# Design review: a minibinder for dihydrolipoamide dehydrogenase

A tryptophan on a beta strand is the most distinctive residue of this site on dihydrolipoamide dehydrogenase, a surface otherwise rich in valines, isoleucines, histidines and tyrosines. Every structure and outcome described here is computed, so all that is said about binding is prediction rather than measurement.

The target sequence, which may be one domain of the enzyme: LKWNYLPGIICVEGINGGHVHIDYNCVPSVIYTHPEVGWVGKSEEDLKKEGVAYKVGKFPFLANSRAKTNNDSEGFCKVLSDKTTDRILGTHIIGPSAGELINEAVLAQEYGASAEDVARVCHAHPTCAEALREANMMAYLGKTINF

The starting design, a minibinder of 94 residues: GPDLRIRPALAIYDNQLIVTVIVTNLDTGEVKVFTVSRPVTANKDDFDDAIDEILDDVRDWLKSIGISDNVVDAVLNMLDDHMKRPRDVWIALQ

Computed backbone of the complex, before any changes:
């Protein structure tokens, strides 16, 4: 049995000749604490180990009008996108409704979206989801982390 | 054998470690889903015991739907590794 490494997917060759894909890349993790924590895809640690050049966008819930109105504004959204293609590589959310918000990121990543794609989608105002949109905009426009 | 996609999803809610395993037959589109949970505490050994119990339940289920032993082992090794960061994050937040 050989392990084949692919970004976010591990392929296992079965005894009877079928291919089995063990896919963590577009599967969210959620910790339902206060604040909630949700993430999908690669961490910065993962990308550094893999030698992938990436951009980072962060947006704090303190700057989000819905979170401020709800007095629940601890945390931030962080989006990691590929330096060259702008494809979203990972999304990390600490804050209000992170378990709900992460699903937008999961959907975007499942369909191969860029950070620009998400940033240009109309998000209702006022919503906590606007923080995720802003984080994607910052990744699209943001600083490159070189390796 | 058919092409399969296996996606193990993870959550920690109300002091429960919750794993959902989704198996999709990529040839037919058929989907099979299994959810299992165990209580966890901030004691790492107790948390790791809960992980082991969940892995045993997932093993039994995967075998019951016809997944071969080598694939089951691969899924469990990856799931075990995948649960370590959520464990550490959750314990730190307690």
């Amino acid at each position: 049995l050989k392990w084949n490494y692919l970004p976010g997917i591990i392929c296992v060759e079965g005894i009877n000749g079928g291919h089995v894909h063990i896919d963590y890349n577009c599967v969210p993790s959620v910790i339902y604490t206060h604040p909630e924590v949700g993430w999908v895809g690669k961490s910065e640690e993962d990308l550094k180990k893999e030698g992938v050049a990436y951009k980072v966008g962060k947006f704090p819930f303190l700057a989000n009008s819905r979170a401020k109105t709800n007095n629940d504004s601890e945390g931030f959204c962080k989006v990691l996108s590929d330096k060259t293609t702008d494809r979203i590589l990972g999304t990390h959310i600490i804050g209000p409704s992170a378990g709900e918000l992460i699903n937008e990121a999961v959907l975007a990543q499942e369909y191969g979206a860029s950070a620009e794609d998400v940033a240009r989608v109309c998000h209702a105002h006022p919503t906590c989801a606007e923080a995720l949109r802003e984080a994607n905009m910052m990744a699209y426009l943001g600083k490159t982390i070189n390796f | 054998g058919p092409d399969l996609r296996i996606r193990p999803a993870l959550a920690i809610y109300d002091n429960q470690l919750i794993v959902t395993v989704i198996v999709t037959n990529l040839d037919t589109g058929e989907v099979k889903v299994f959810t299992v949970s165990r209580p966890v505490t901030a004691n790492k050994d107790d948390f790791d015991d809960a992980i082991d119990e969940i892995l045993d339940d997932v093993r039994d289920w995967l075998k019951s739907i016809g997944i071969s032993d080598n694939v089951v082992d691969a899924v469990l090794n990856m799931l075990d590794d995948h649960m370590k960061r959520p464990r550490d994050v959750w314990i730190a937040l307690q």

At the start, the binder's first strand forms backbone hydrogen bonds with two stretches of the target, one at H19, H21 and D23, the other at V30 and Y32. The binder's second helix lies across target V20, I22, Y24, I31 and the tryptophan, W39. Each trial modifies the current lead, which is initially the starting design.

Trial 1. With A92G, the modelled interface deteriorates sharply, and the replacement is dropped. Binder A92 sits in the second helix without a steady target contact, yet the glycine variant cannot be placed reliably on the target. Contacts do not explain this; glycine may loosen the end of the helix.

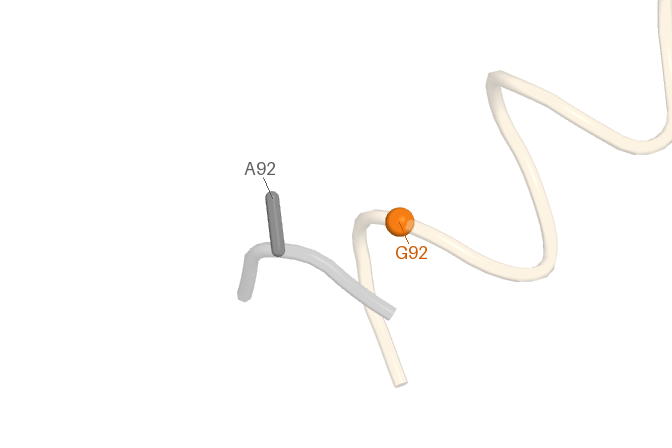
A92G, with no target residue near enough to draw; close-ups show the old side chain in gray, the new one in orange and target residues in blue. Here and below, any dashes link polar atoms that lie close in one sampled model; the discussion ignores those that don't recur across predictions.

Trial 2. R5H, I6H and W90V are made together, and the modelled interface deteriorates greatly. In the current lead's first strand, R5 grazes target H21 and E110, while I6 rests on target V20 and pairs with the backbone of H21 and D23. In the second helix, W90 covers target I31. The variant has no dependable pose and is set aside. Disturbing two hydrophobic contacts is a plausible cause, but the three effects cannot be separated.

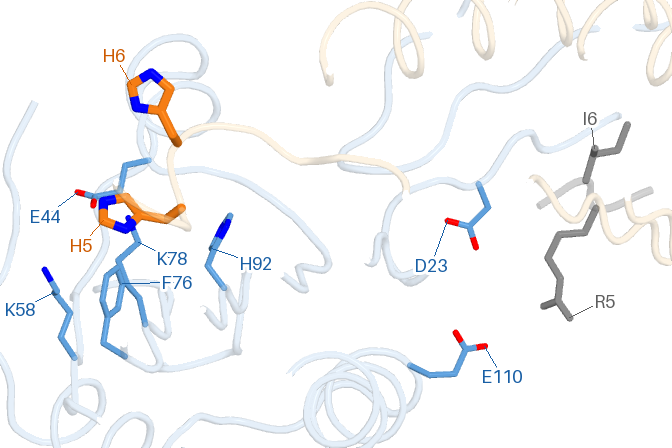
I6H and R5H, laid onto the earlier design's pose, with target D23, E44, K58, F76, K78, H92 and E110.

Trial 3. K63E leaves the modelled interface about the same and is not kept. Neither lysine nor glutamate at this position in the binder's first helix holds a contact with the target, which probably explains why the charge reversal is tolerated.

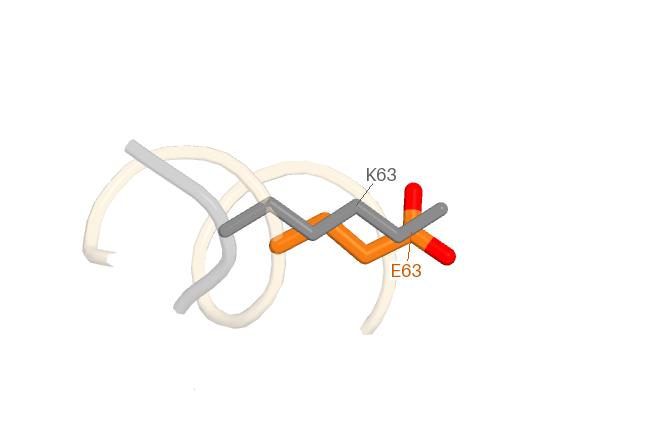
K63E, with no target residue close enough to be drawn.

Trial 4. After H82W, the modelled interface is essentially unchanged. The histidine, in the binder's second helix, lies against target Y24, whereas tryptophan only skims target V27, P28 and S29. The larger ring apparently finds no snug place to bury its extra surface, and histidine stays.

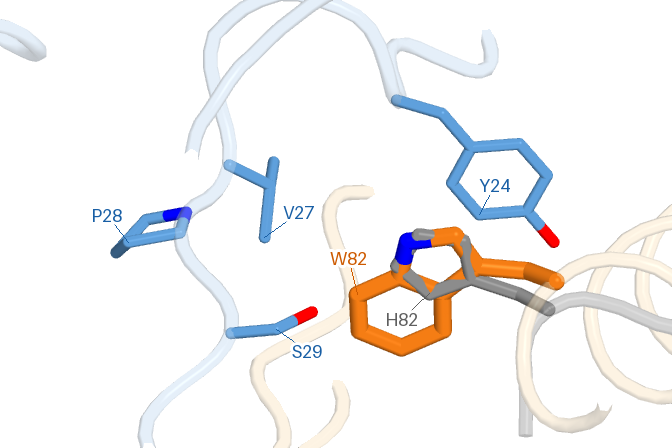
H82W with target Y24, V27, P28 and S29.

Trial 5. L4G, L79Y and P86Q are combined, and the modelled interface deteriorates. In the first strand, glycine loses the leucine's packing on target V20 and its backbone bonds to H19 and H21. In the second helix, Y79 loses a hydrogen bond to target Y24, while Q86 keeps target W39 and adds S29. The pose shifts: binder H82 and V89 gain contacts, but G1, D3 and I6 give up theirs with target N16, H19 and V20, respectively. A flexible glycine may fray the start of the strand, though its effect is not isolated. None of the three is kept.

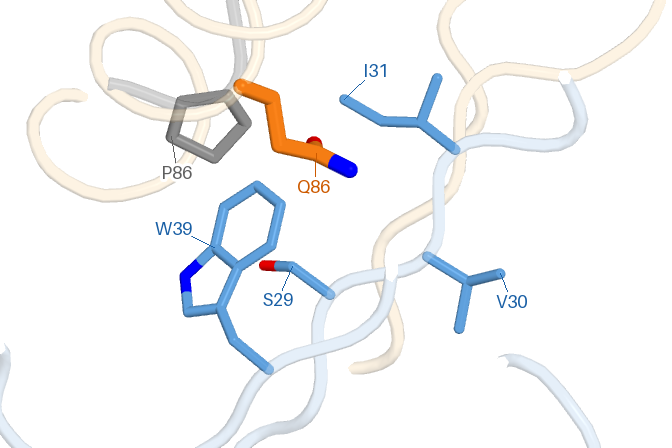
P86Q with target S29, V30, I31 and W39.

Trial 6. Under I6H, A74W and R85V, the modelled interface deteriorates severely, and all three are discarded. In the current lead, strand residue I6 sits on target V20, while in the second helix A74 lightly touches target V12 and I22 and R85 hydrogen-bonds to target S43. No reliable placement emerges for the variant. I6H is shared with trial 2, which makes it a suspect, although it has companions both times.

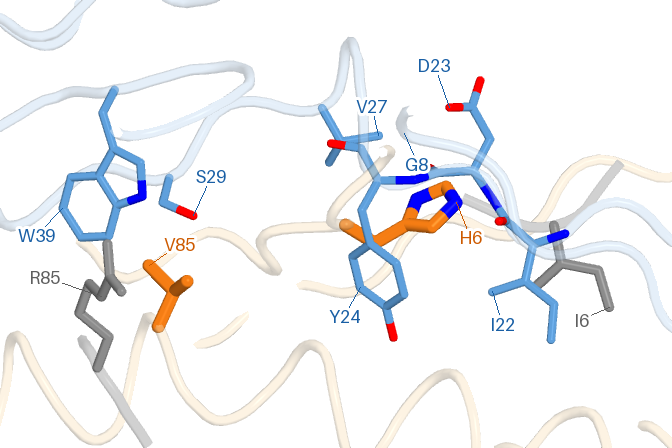
I6H and R85V, laid onto the earlier design's pose, with target G8, I22, D23, Y24, V27, S29 and W39.

Trial 7. G1Y makes little difference to the modelled interface. At the binder's N-terminal loop, glycine forms a backbone hydrogen bond with target N16, and tyrosine leans on that same residue instead. The exchange appears to be an even one, and glycine remains.

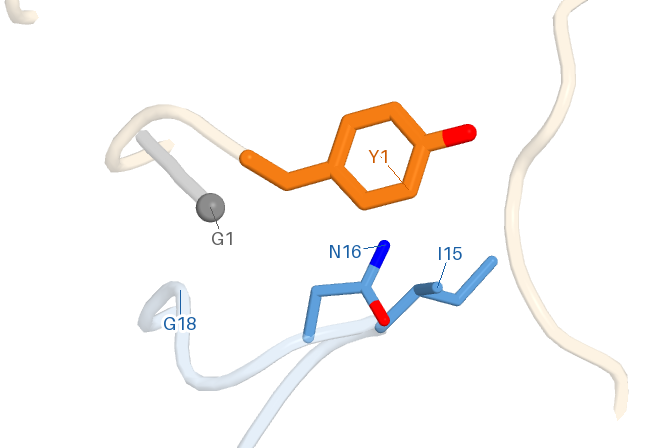
G1Y with target I15, N16 and G18.

Trial 8. With L4S, the modelled interface improves greatly, and this variant becomes the current lead. Serine gives up the leucine's packing on target V20 but preserves the first strand's backbone bonds to target H19 and H21, which the glycine variant of trial 5 loses. Binder R5 now lies against target H21 and forms a salt bridge with E110. Binder P8 moves from target Y24 to V27, while binder R7 and M78 lose target V27 and I10, respectively. A small side chain, less permissive of backbone motion than glycine, may let the strand settle better while staying paired.

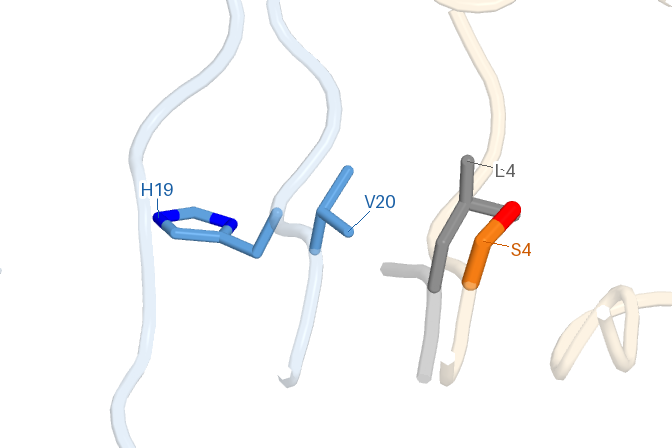
L4S with target H19 and V20.

Trial 9. A11G causes the modelled interface to deteriorate sharply, so alanine stays. This first-strand alanine brushes target V30 and Y32; glycine brushes only V30, and binder L26 gains contact with target H21. Such small changes do not account for the outcome. Position 11 lies between two binder residues that pair with the target backbone, so added flexibility there is a likely cost.

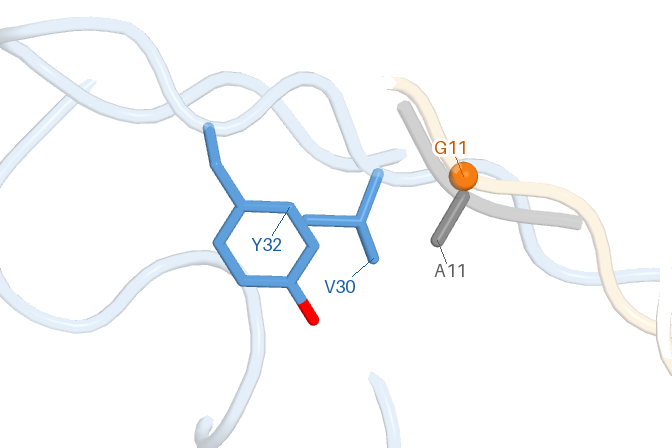
A11G with target V30 and Y32.

Trial 10. P8A improves the modelled interface and joins L4S in the current lead. Proline in the first strand presses on target V27, whereas alanine only grazes target C26, V27 and P28. The gains lie elsewhere: binder S4 meets target V20, binder R7 bonds to the backbone of target H21, and binder M78 reaches target V27, although binder R5 loses its packing on H21. Removing the proline's rigid ring may help the strand follow the target.

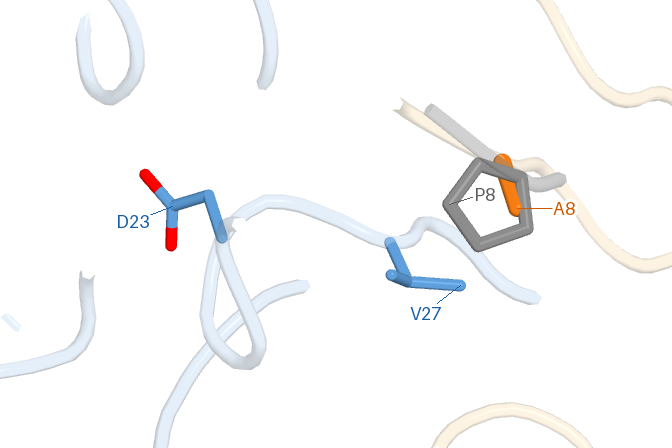
P8A with target D23 and V27.

Trial 11. Y13M, A74M and P86I come together, and the modelled interface improves. In the first strand, M13 lies on target Y32 as the tyrosine does. In the second helix, M74 replaces the alanine's glancing contacts with packing on target V12 and a backbone hydrogen bond to target Y24. Binder I86 covers target S29, I31 and W39, where proline covers only W39. Binder A11 and L93 gain target V30 and I31, while binder L10 and R85 lose target V27 and W39. Fuller hydrophobic coverage by the helix plausibly helps, but no single replacement can take the credit. All three are carried forward.

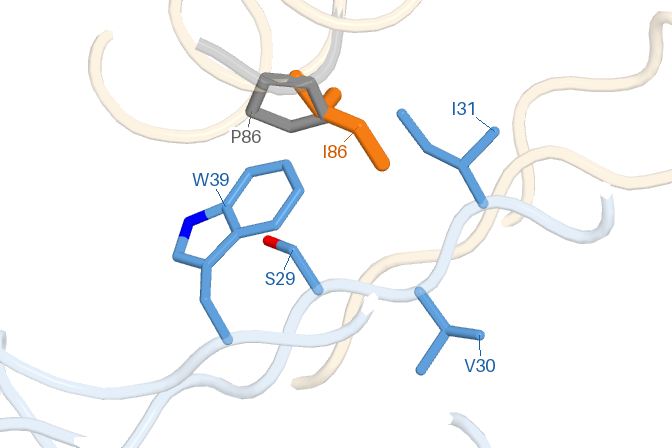
P86I with target S29, V30, I31 and W39.

Trial 12. With L26K, the modelled interface holds about level, and leucine is retained. This binder loop residue has only a faint contact with target H21, and lysine has no steady one. Binder R5 regains target H21 while binder R7 loses its bond to H21 and its packing on target D23, shifts that seem to have little net effect.

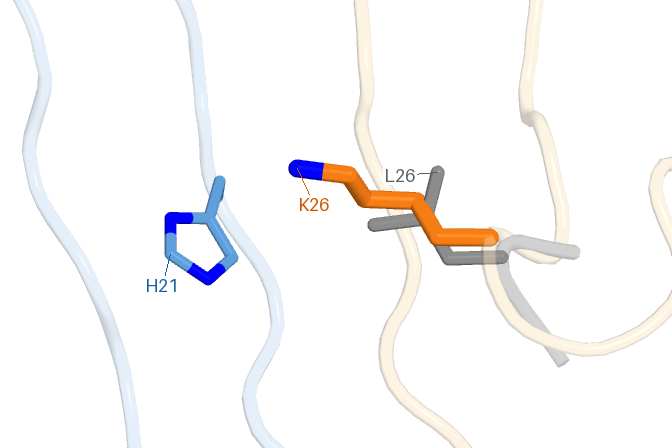
L26K with target H21.

Trial 13. M74Y leaves the modelled interface much as it is. In place of the methionine's packing on target V12, tyrosine reaches from the second helix to target I10, I22 and Y24, and binder D81 gains packing and a hydrogen bond with Y24. This hydrophobic patch seems to accept either side chain, and methionine stays.

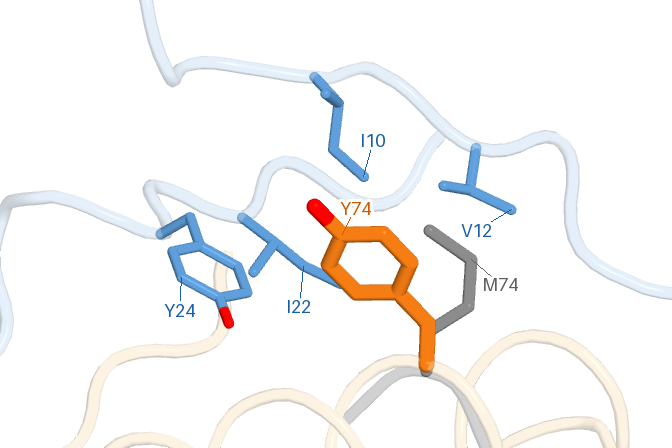
M74Y with target I10, V12, I22 and Y24.

Trial 14. Following R85K, the modelled interface shows no clear change. Arginine in the second helix forms a salt bridge with target D46, while lysine makes no lasting contact. The bridge therefore appears to contribute little, as is common for ion pairs exposed to water. The current lead keeps arginine.

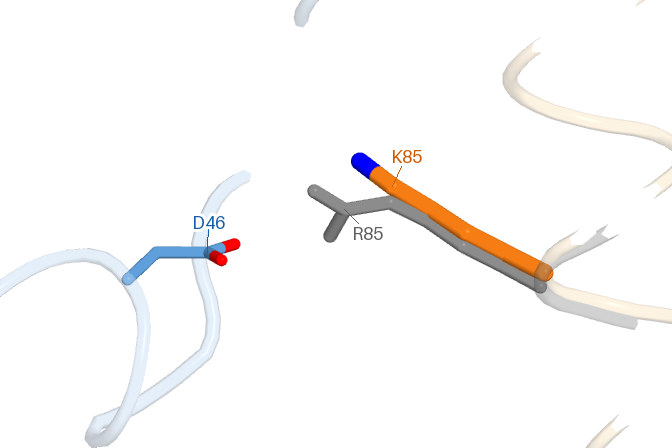
R85K with target D46.

Trial 15. A9I, I12L and L93D are applied at once, and the modelled interface deteriorates greatly. In the current lead's first strand, A9 rests on target P28 and I12 pairs with the backbone of target V30 and Y32; in the second helix, L93 lies on target I31. The variant has no trustworthy pose and is dropped. Crowding at position 9, a weaker strand preference at 12 or a charge against a hydrophobic residue at 93 could each be responsible.

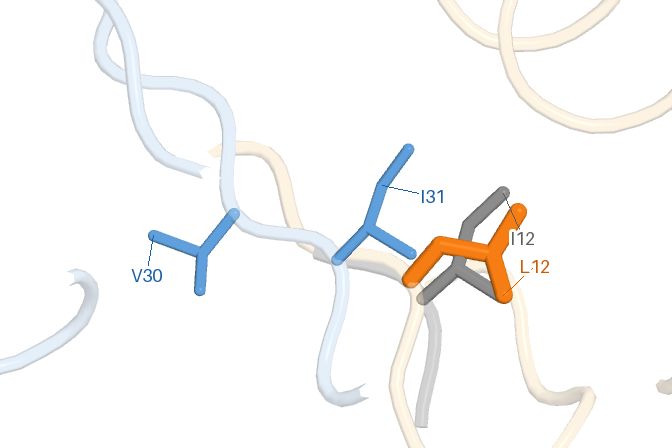
I12L, laid onto the earlier design's pose, with target V30 and I31.

Trial 16. M13Y restores the starting residue, and the modelled interface stays about the same. Both side chains extend from the first strand onto target Y32. This suggests that the gain in trial 11 comes from A74M, P86I or both. Methionine remains in place.

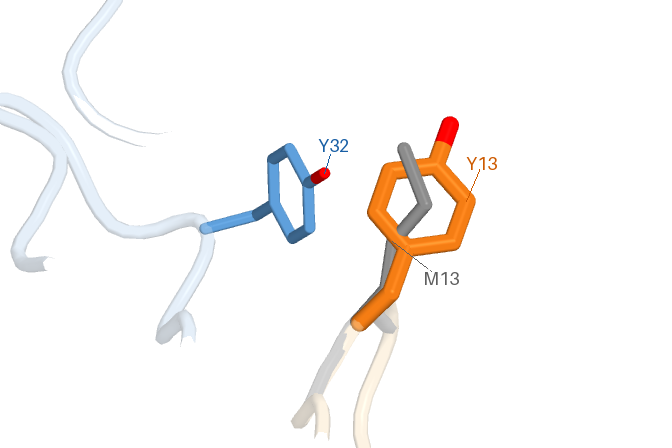
M13Y with target Y32.

The best design overall is the one from trial 11, carrying L4S, P8A, Y13M, A74M and P86I. Its modelled interface is greatly improved over the start and is predicted with confidence.

Its sequence: GPDSRIRAALAIMDNQLIVTVIVTNLDTGEVKVFTVSRPVTANKDDFDDAIDEILDDVRDWLKSIGISDNVVDMVLNMLDDHMKRIRDVWIALQ

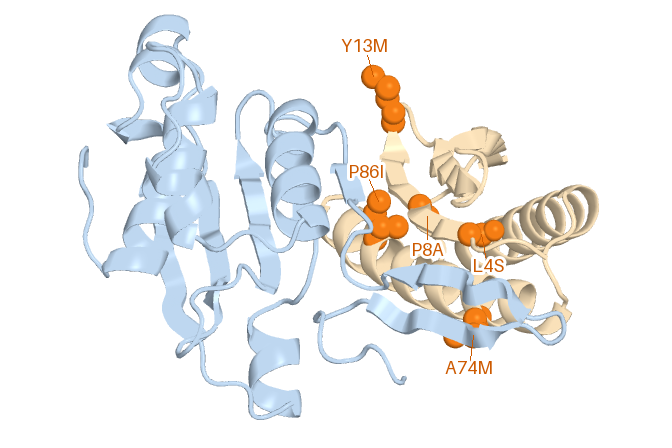
The whole final complex, with the target in pale blue, the binder in pale orange and the side chains that differ from the start as orange spheres.

The predictions favor a binder whose first strand pairs with the target backbone in two places: binder positions 4 and 6 along target H19 and H21, and positions 10 and 12 along target P28, V30 and Y32. Serine over leucine at position 4 and alanine over proline at 8 are the two gains shown by single replacements. The best design also keeps isoleucine at 6 against target V20 and alanines at 9 and 11, while methionine or tyrosine at 13 serves equally against target Y32.

On the second helix, the predictions favor substantial hydrophobic side chains: methionine or tyrosine at 74, together with isoleucine at 86 over target I31 and W39. Binder M78 covers target I22, Y24 and V27, and binder V89, W90 and L93 surround target I31, though none of these four is tested alone. The replacements tried singly at binder positions 1, 26, 63, 82 and 85 offer no advantage.

The clearest thing to avoid is glycine in the strand or helix, which is costly at binder positions 11 and 92 despite little or no direct contact. Histidine at 6 and aspartate at 93 also look unfavorable, but that evidence comes only from combined replacements.